# Reading an antibody interface, mutation by mutation

The target is a phage tail assembly chaperone from Ktedonobacterales, and the sequence used here may be only one domain of it. The binder is an antibody Fv, the paired variable domains of a heavy and a light chain. Both the structures and the verdicts on binding below come from computation; nobody has measured them. Residues are numbered sequentially along each chain as shown.

Target sequence: MSWQIIHRVLGLALVDTTFWQALQNDPRTALREGGFQLTEKEQEAFCNLPRNNLSELSQQLLESLPAE

Starting design: VH: QVQLPESGPRLVKPSETLSLTCSVSGESINVTLVLWTWIRQHPGKGLEWIGNIVYSGKAHYSPSLKTRLTISIDTSKNQFYLRLNSATAADTAVYYCARWALRIENGILKGLLMDVWGQGTTVTVSS VL: DIVMTQSPLSLPVTPGEPASISCRSSQSLSDSNGPSLLDWYLQKPGQSPQLLIYLVSNRFSGVPDRFSGSGSGTYFTLKISRVEAEDVGVYYCMQYSEFPPTFGQGTKVEIK

Modelled complex:
Amino acid sequence: MSWQIIHRVLGLALVDTTFWQALQNDPRTALREGGFQLTEKEQEAFCNLPRNNLSELSQQLLESLPAE
Amino acid sequence: QVQLPESGPRLVKPSETLSLTCSVSGESINVTLVLWTWIRQHPGKGLEWIGNIVYSGKAHYSPSLKTRLTISIDTSKNQFYLRLNSATAADTAVYYCARWALRIENGILKGLLMDVWGQGTTVTVSS
Amino acid sequence: DIVMTQSPLSLPVTPGEPASISCRSSQSLSDSNGPSLLDWYLQKPGQSPQLLIYLVSNRFSGVPDRFSGSGSGTYFTLKISRVEAEDVGVYYCMQYSEFPPTFGQGTKVEIK
Repeated sequence: MSWQIIHRVLGLALVDTTFWQALQNDPRTALREGGFQLTEKEQEAFCNLPRNNLSELSQQLLESLPAE
Repeated sequence: QVQLPESGPRLVKPSETLSLTCSVSGESINVTLVLWTWIRQHPGKGLEWIGNIVYSGKAHYSPSLKTRLTISIDTSKNQFYLRLNSATAADTAVYYCARWALRIENGILKGLLMDVWGQGTTVTVSS
Repeated sequence: DIVMTQSPLSLPVTPGEPASISCRSSQSLSDSNGPSLLDWYLQKPGQSPQLLIYLVSNRFSGVPDRFSGSGSGTYFTLKISRVEAEDVGVYYCMQYSEFPPTFGQGTKVEIK
């Protein structure tokens, strides 16, 4: 998961409650309609993360940083 | 006030293991949204990111060091650790621990800020 | 790995004069819609590095407004509008847009 995508998604979710609610309910559609160009693998990874609140999602995204 | 003193042996013989401890004071290490980080500074050269660890034990390693590198955390002691195997002269450096934290203020994402650094400890790898 | 190249490596300055430090990346630090994840640090003599500027242009808390950052793509600049004696030290850029995070080699600013 790239830091660019993480920063953009969290940045929008923090200020746009409609986007945040859409992200919680149907993350794949919310990301696509929000104009985030994720690979299929990145979308799957994101969609498998818990999204009960922004703090939890932020922690999970930090843990998903690439390890190569 | 948060402080991150580094400790460990200052002299390491070639082929031995370089082991350092970062002792976190002024806050709990058992917190979310923080990458507890190791950075080193080579003599006459710049800074190099070594790796980081989160409270849950998930670590990320520099690709150039990954085969020799272990970072671990002990939340009950409020410490995280660096272990670098098979030390060579190229590992001679000042080693820093740092707090690299995701900052959100007043609903605004400020990014990952490396805002607290330890004082640094010099490790020399020499026979 | 992204190579960060700073220029100049040594910058002697007269107090009150402006200073400019550049940082060039071996590839773009941003996609078309995202910020460049580039920070600036100052390491004063005998001290640990301290955060100066985050996300290209944002001053960290307590950093005087004589410091400013700018840039995009592969070219980034840190400017000091009027250098003071306390500004001496080594300045580093760091990127974390691409794994692994990498630093420039540093620019030593000193009073001449």

The starting design sits across two helical stretches of the target, one near each end of its sequence. Heavy-chain L35 and L112 and light-chain L37 and Y96 gather around target W3. Heavy-chain L109 rests on target H7, L10 and G11, while I104 reaches target L14. Further along, heavy-chain L33 and L102 meet target L62, and heavy-chain V54 and S56 meet target E63. The light chain also has polar contacts: S97 hydrogen-bonds to target Q4, and D31 forms a salt bridge with target R8.

Each candidate below changes the best design so far, which is replaced only when a candidate is predicted to bind better.

## 1. Heavy-chain L102D

This mutation in CDR-H3, the third heavy-chain binding loop, is predicted to be strongly deleterious, so the starting design stays. L102 packs against target L62, a contact between two greasy side chains. With D102 the model no longer settles on a trustworthy arrangement of the complex. A likely reason is that a negative charge is a poor partner for leucine.

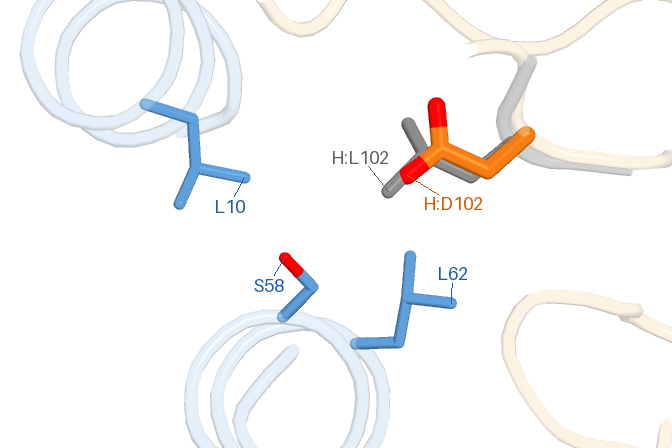
Heavy-chain L102D laid onto the earlier design's pose, with the old side chain in gray, the new one in orange and target L10, S58 and L62 in blue. Dashes in these pictures mark polar contacts in a single prediction; some don't hold up in repeat predictions, and the text doesn't count them.

## 2. Light-chain P35H

Predicted binding is essentially unchanged by this CDR-L1 mutation, and it is not carried forward. P35 packs on target H7 and hydrogen-bonds to target Q4 through its backbone. H35 keeps only light contact with target Q4 and R8. The loss appears to cost little, which suggests that the proline's contacts are not critical here.

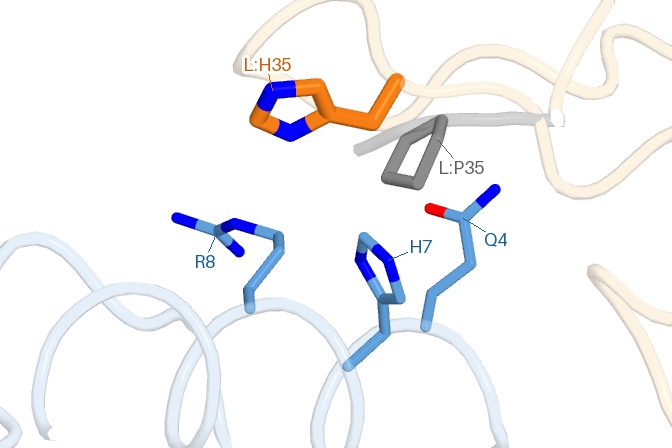
Light-chain P35H beside target Q4, H7 and R8.

## 3. Light-chain G34F

One position earlier in CDR-L1, this mutation comes out ahead in the prediction and becomes part of the best design so far. G34 has no side chain to offer and only grazes target Q4 and R8; F34 packs on H7 and R8. Heavy-chain L112 also gains contact with target H7, although light-chain L29 loses its backbone hydrogen bond to Q4 and P35 its packing on H7. The added aromatic surface probably outweighs those losses.

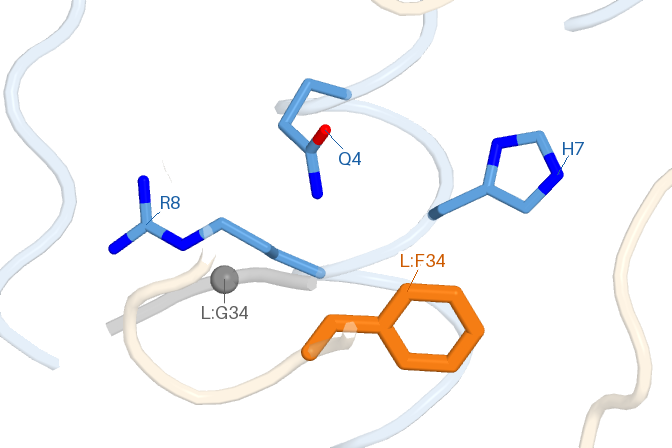
Light-chain G34F, with the old binder laid onto the new pose, near target Q4, H7 and R8.

## 4. Light-chain F34Y

Returning to the same position, this mutation leaves predicted binding reduced, and F34 is kept. The contacts do not explain why: Y34 still packs on target H7 and R8, and heavy-chain L33 even gains packing on target L62. The two side chains differ only by a hydroxyl group, so this spot may prefer a purely nonpolar ring.

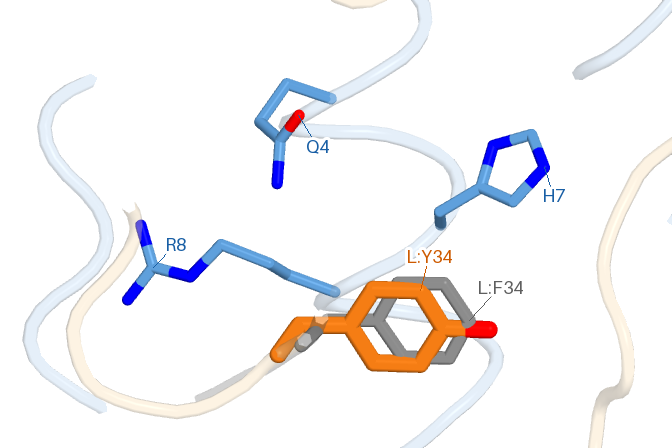
Light-chain F34Y beside target Q4, H7 and R8.

## 5. Light-chain Y96T

In CDR-L3, this mutation comes out behind in the prediction, and Y96 stays. The tyrosine packs on target W3, whereas the much smaller threonine hardly reaches it. New contacts appear elsewhere: heavy-chain L112 makes a backbone hydrogen bond to target H7, and light-chain F99 packs on target A67 and E68. They do not seem to make up for the missing aromatic ring.

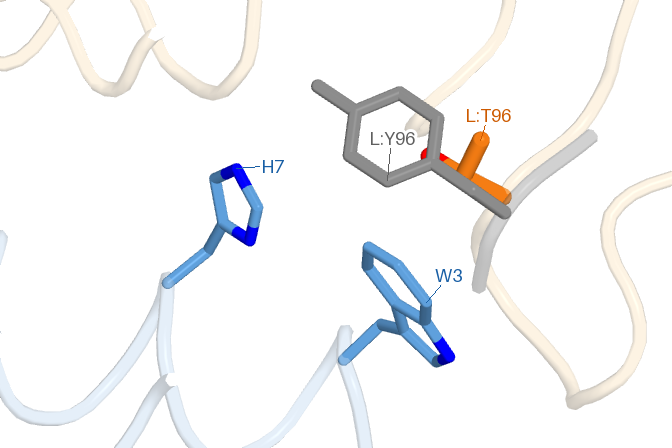
Light-chain Y96T beside target W3 and H7.

## 6. Heavy-chain S56N

This CDR-H2 mutation is predicted to be deleterious, and S56 remains. Serine and asparagine both hydrogen-bond to target E63, so the key contact survives. Heavy-chain Y55 does lose its packing on target Q59, but the contacts give no clear reason for the drop. Asparagine's larger size is one possibility.

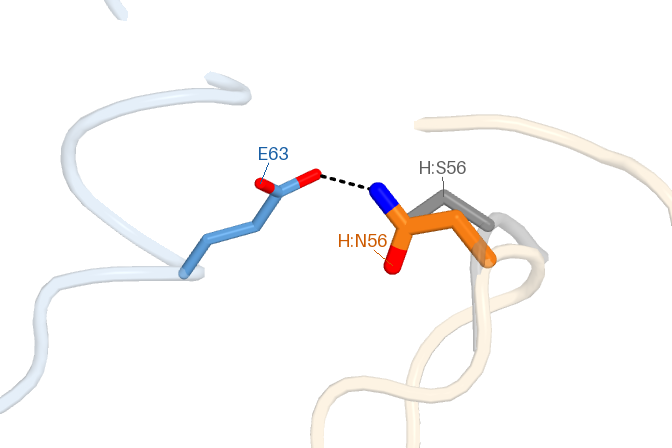
Heavy-chain S56N beside target E63.

## 7. Light-chain P101Y

For this CDR-L3 mutation, predicted binding is greatly reduced, and the best design so far keeps its proline. P101 packs on target W3. Once it becomes tyrosine, the model offers no arrangement of the complex that can be trusted. The new side chain is much bulkier, and the site may simply lack room for it.

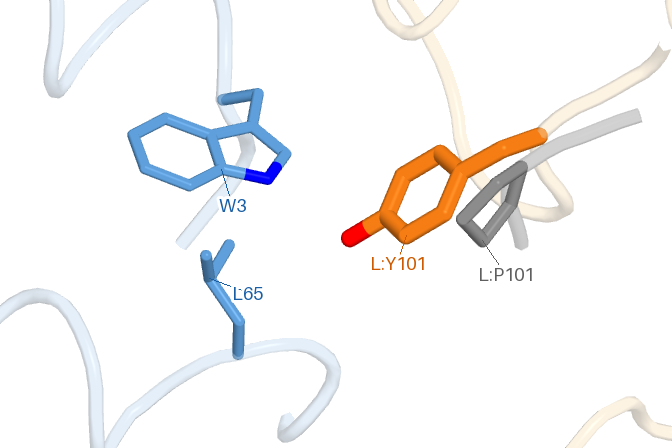
Light-chain P101Y near target W3 and L65.

## 8. Heavy-chain L109F

A CDR-H3 mutation from leucine to phenylalanine, this one falls far behind in the prediction, so L109 stays. F109 keeps every contact of the leucine, with target H7, L10 and G11, and adds one with target L14. More contact is evidently not always better. The larger ring may strain a site that suits leucine.

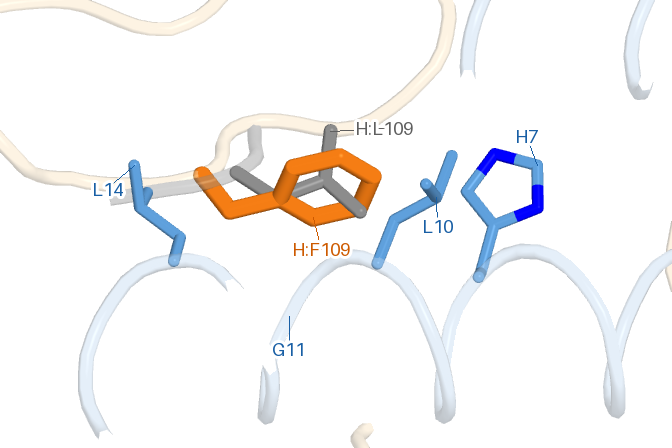
Heavy-chain L109F among target H7, L10, G11 and L14.

## 9. Light-chain Y96E

Here the tyrosine facing target W3 becomes glutamate, and the candidate is predicted to be strongly deleterious; Y96 is retained. E96 only skims target W3 and H7, where the tyrosine packs firmly on W3. The aromatic ring is gone, as it is with threonine, and a negative charge now sits beside a largely nonpolar tryptophan.

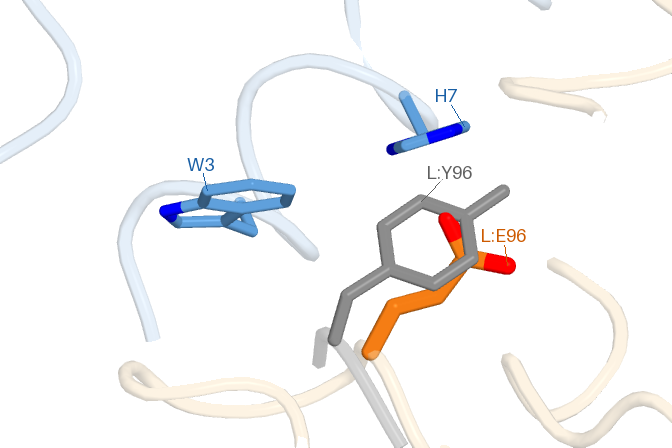
Light-chain Y96E beside target W3 and H7.

## 10. Light-chain P101F

Another aromatic replacement for this proline, the mutation brings a large predicted loss of binding and is set aside. F101 still packs on target W3, but heavy-chain W100 loses its own contact with that residue. As with tyrosine, the likely problem is bulk.

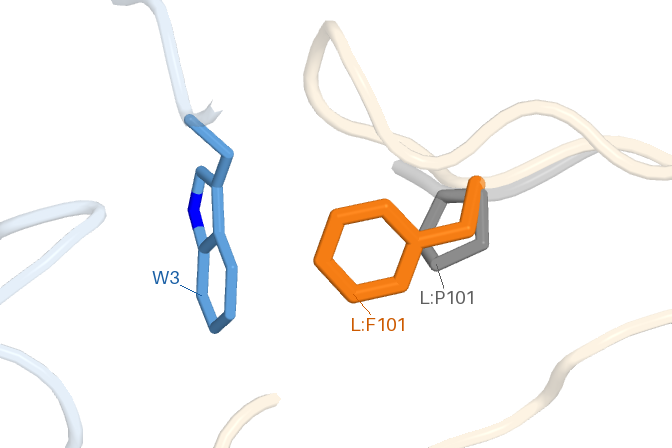
Light-chain P101F beside target W3.

## 11. Light-chain Y96D

With aspartate at this position, predicted binding is reduced, and the tyrosine stays once more. D96 makes only faint contact with target W3, Q4 and H7. Heavy-chain L112 gains a backbone hydrogen bond to target H7, and light-chain F99 gains packing on target A67 and E68, the same gains seen with Y96T. Again, they do not appear to replace the ring on W3.

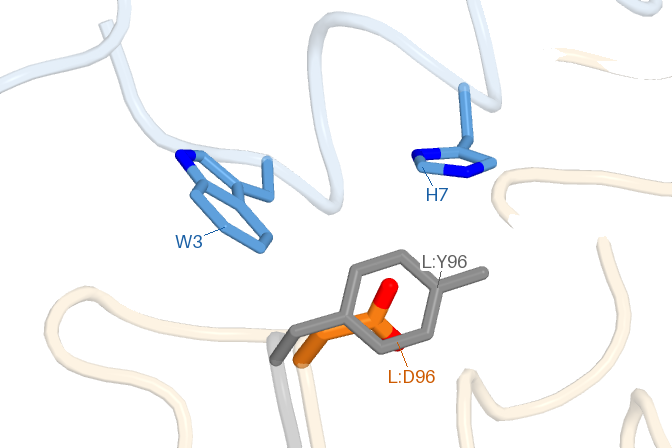
Light-chain Y96D beside target W3 and H7.

## 12. Light-chain S97D

The neighboring CDR-L3 mutation is predicted to be neutral, and the best design so far is left as it is. S97 bonds to target Q4 through both its backbone and its side chain. D97 preserves both links and adds packing on Q4, while heavy-chain H60 gains a hydrogen bond to the backbone of target L65. Both side chains are polar, which plausibly suits the polar glutamine equally well.

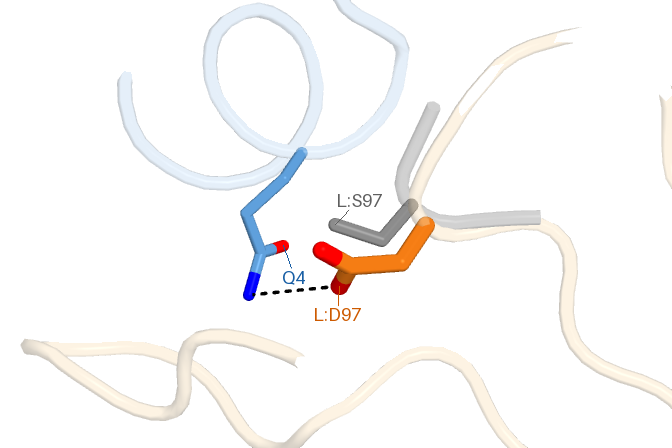
Light-chain S97D beside target Q4.

## 13. Heavy-chain L33T + L102F

This pair, one mutation in CDR-H1 and one in CDR-H3, is predicted to be strongly deleterious, and neither is kept. L33 packs on target S58 and Q59 and makes a backbone hydrogen bond to Q59; L102 packs on target L62. With both changed, the model finds no dependable placement for the binder. Threonine is smaller and more polar than leucine, and phenylalanine is bulkier, but the pair cannot show which one does the harm.

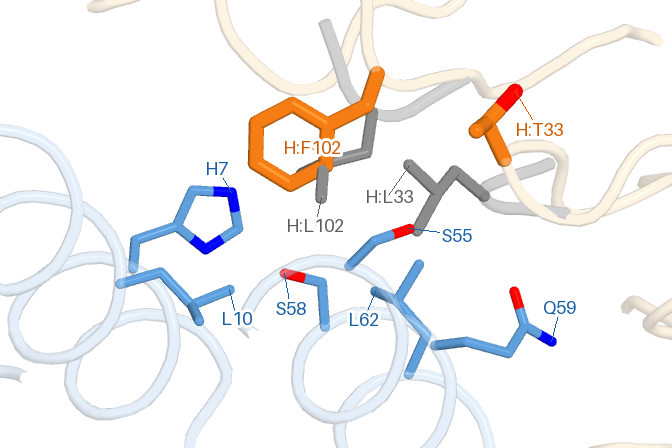
Heavy-chain L33T and L102F laid onto the earlier design's pose, near target H7, L10, S55, S58, Q59 and L62.

## 14. Heavy-chain V54F

This CDR-H2 mutation is predicted to be strongly beneficial, and F54 joins the best design so far. V54 packs only on target E63; F54 covers both L62 and E63. Heavy-chain H60 gains packing on target P66, while Y55 gives up its packing on Q59. The larger nonpolar side chain probably helps by covering target L62.

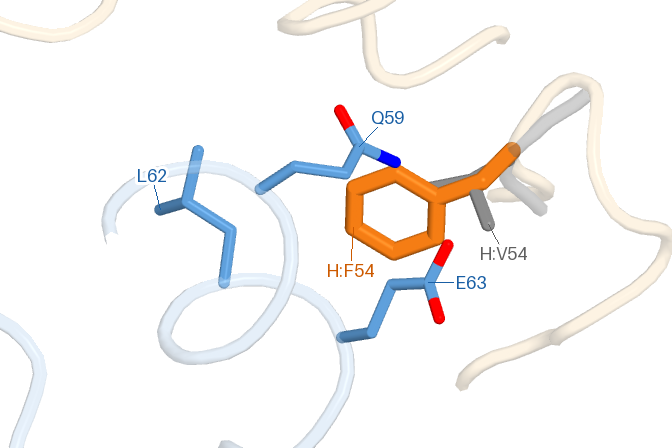
Heavy-chain V54F beside target Q59, L62 and E63.

## 15. Heavy-chain I104N

At this CDR-H3 position, the mutation leaves predicted binding far weaker, and I104 is kept. The isoleucine packs on target L14, nonpolar against nonpolar. With N104, the modelled complex loses any reliable arrangement. A polar side chain is probably a poor match for that leucine.

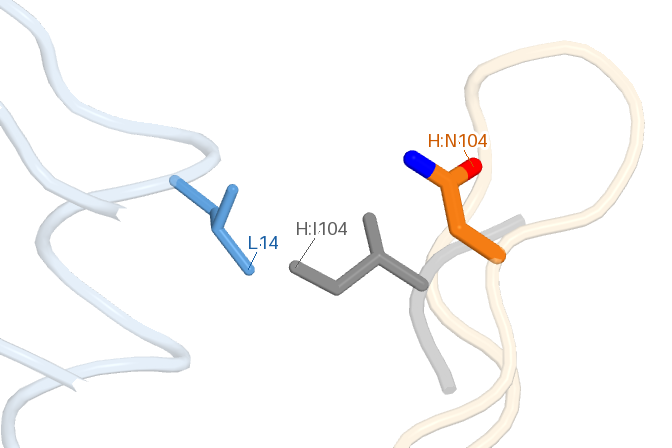
Heavy-chain I104N laid onto the earlier design's pose, beside target L14.

## 16. Heavy-chain Y55N + light-chain N33G

Together these mutations, in CDR-H2 and CDR-L1, come out ahead in the prediction, and both are carried forward. Heavy-chain Y55 has only a weak touch on target Q59, whereas N55 hydrogen-bonds to it, a sensible pairing of two polar side chains. Light-chain N33 has no lasting target contact, and G33 merely brushes target R8. Heavy-chain L102 loses its packing on target L62. The new hydrogen bond is an attractive explanation, but the two mutations were never tested apart.

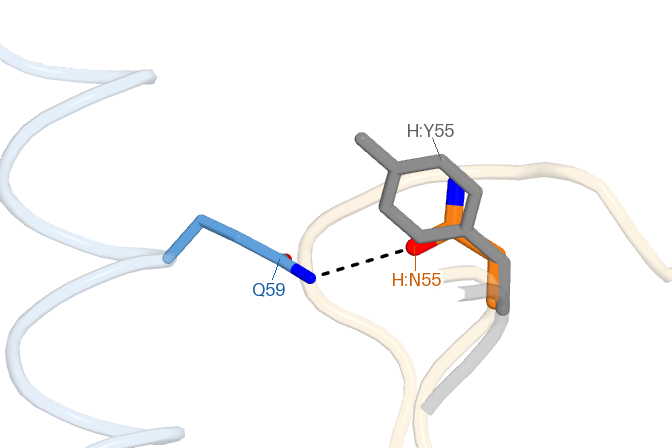
Heavy-chain Y55N beside target Q59.

## 17. Heavy-chain L109I

Leucine gives way to its isomer here, and the candidate falls far behind in the prediction; L109 stays. I109 still packs on target L10 and G11 and picks up L14, but it loses H7. On the light chain, S30 loses a backbone hydrogen bond to target Q4, and S97 its packing there. Since isoleucine is the same size as leucine, side-chain shape seems to matter as well as bulk.

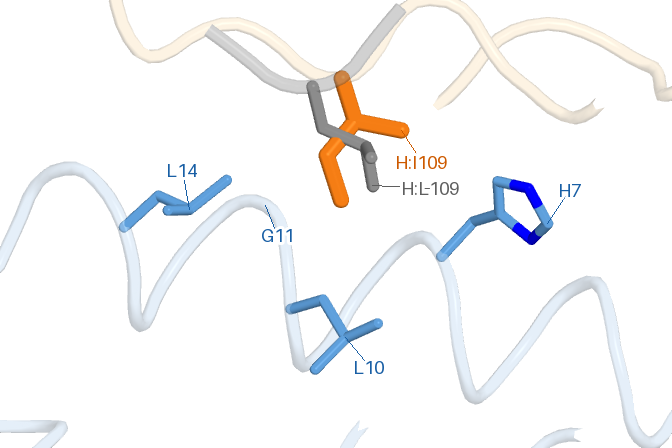
Heavy-chain L109I among target H7, L10, G11 and L14.

## 18. Heavy-chain S56G

This mutation leaves predicted binding about the same, so S56 is kept. Glycine has no side chain, and the hydrogen bond to target E63 disappears with no steady contact in its place. That bond therefore seems to contribute little in this design.

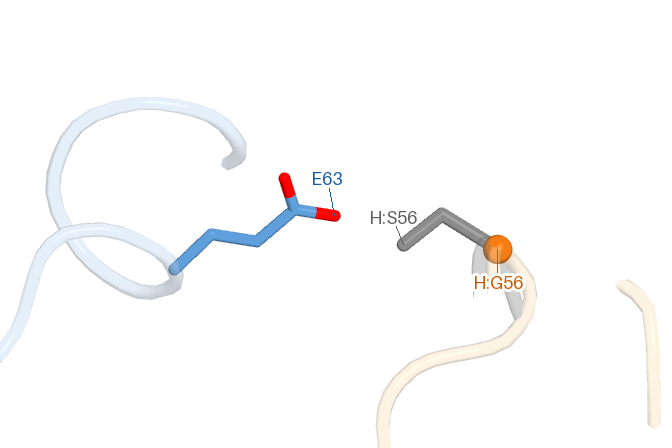
Heavy-chain S56G beside target E63.

## The best design overall

The overall best is the candidate from section 16. It carries heavy-chain V54F and Y55N and light-chain N33G and G34F, and it is predicted to bind far better than the starting design.

Final design: VH: QVQLPESGPRLVKPSETLSLTCSVSGESINVTLVLWTWIRQHPGKGLEWIGNIFNSGKAHYSPSLKTRLTISIDTSKNQFYLRLNSATAADTAVYYCARWALRIENGILKGLLMDVWGQGTTVTVSS VL: DIVMTQSPLSLPVTPGEPASISCRSSQSLSDSGFPSLLDWYLQKPGQSPQLLIYLVSNRFSGVPDRFSGSGSGTYFTLKISRVEAEDVGVYYCMQYSEFPPTFGQGTKVEIK

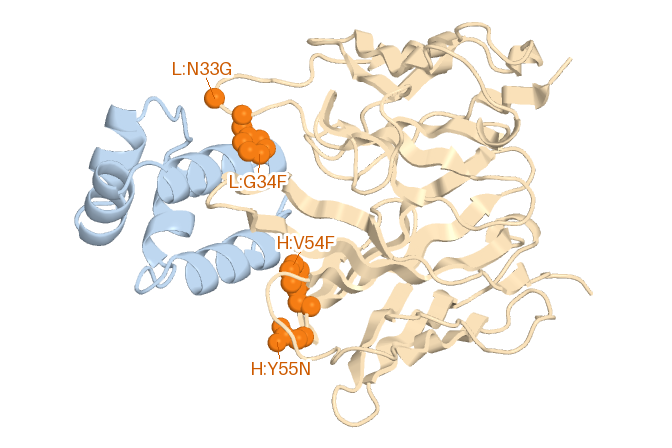
The whole final complex, with the target in pale blue, the binder in pale orange and the side chains that differ from the start as orange spheres.

## What this target wants from a binder

The predictions favor a nonpolar core fitted closely to the target's helices. Around target W3, light-chain position 96 calls for tyrosine's aromatic ring, since threonine, aspartate and glutamate all do worse. Light-chain position 101 favors compact proline over bulky aromatics. Heavy-chain position 109 wants leucine itself, as both phenylalanine and isoleucine fail badly. Position 104 of the same chain favors a nonpolar side chain against target L14, and asparagine should be avoided.

Aromatic rings are favored at heavy-chain position 54, over target L62 and E63, and at light-chain position 34, over H7 and R8, where phenylalanine does better than tyrosine. Heavy-chain L102 should not become aspartate; whether phenylalanine is harmful there, or threonine at position 33, remains unresolved because they were tested together.

At the polar edge, asparagine at heavy-chain position 55 may help by bonding to target Q59, though light-chain N33G shares that result. Heavy-chain position 56 accepts serine or glycine but not asparagine, light-chain position 97 accepts serine or aspartate, and light-chain position 35 tolerates histidine. The broader lesson is to judge a mutation by how well it suits its surroundings, because extra contacts alone do not guarantee better predicted binding.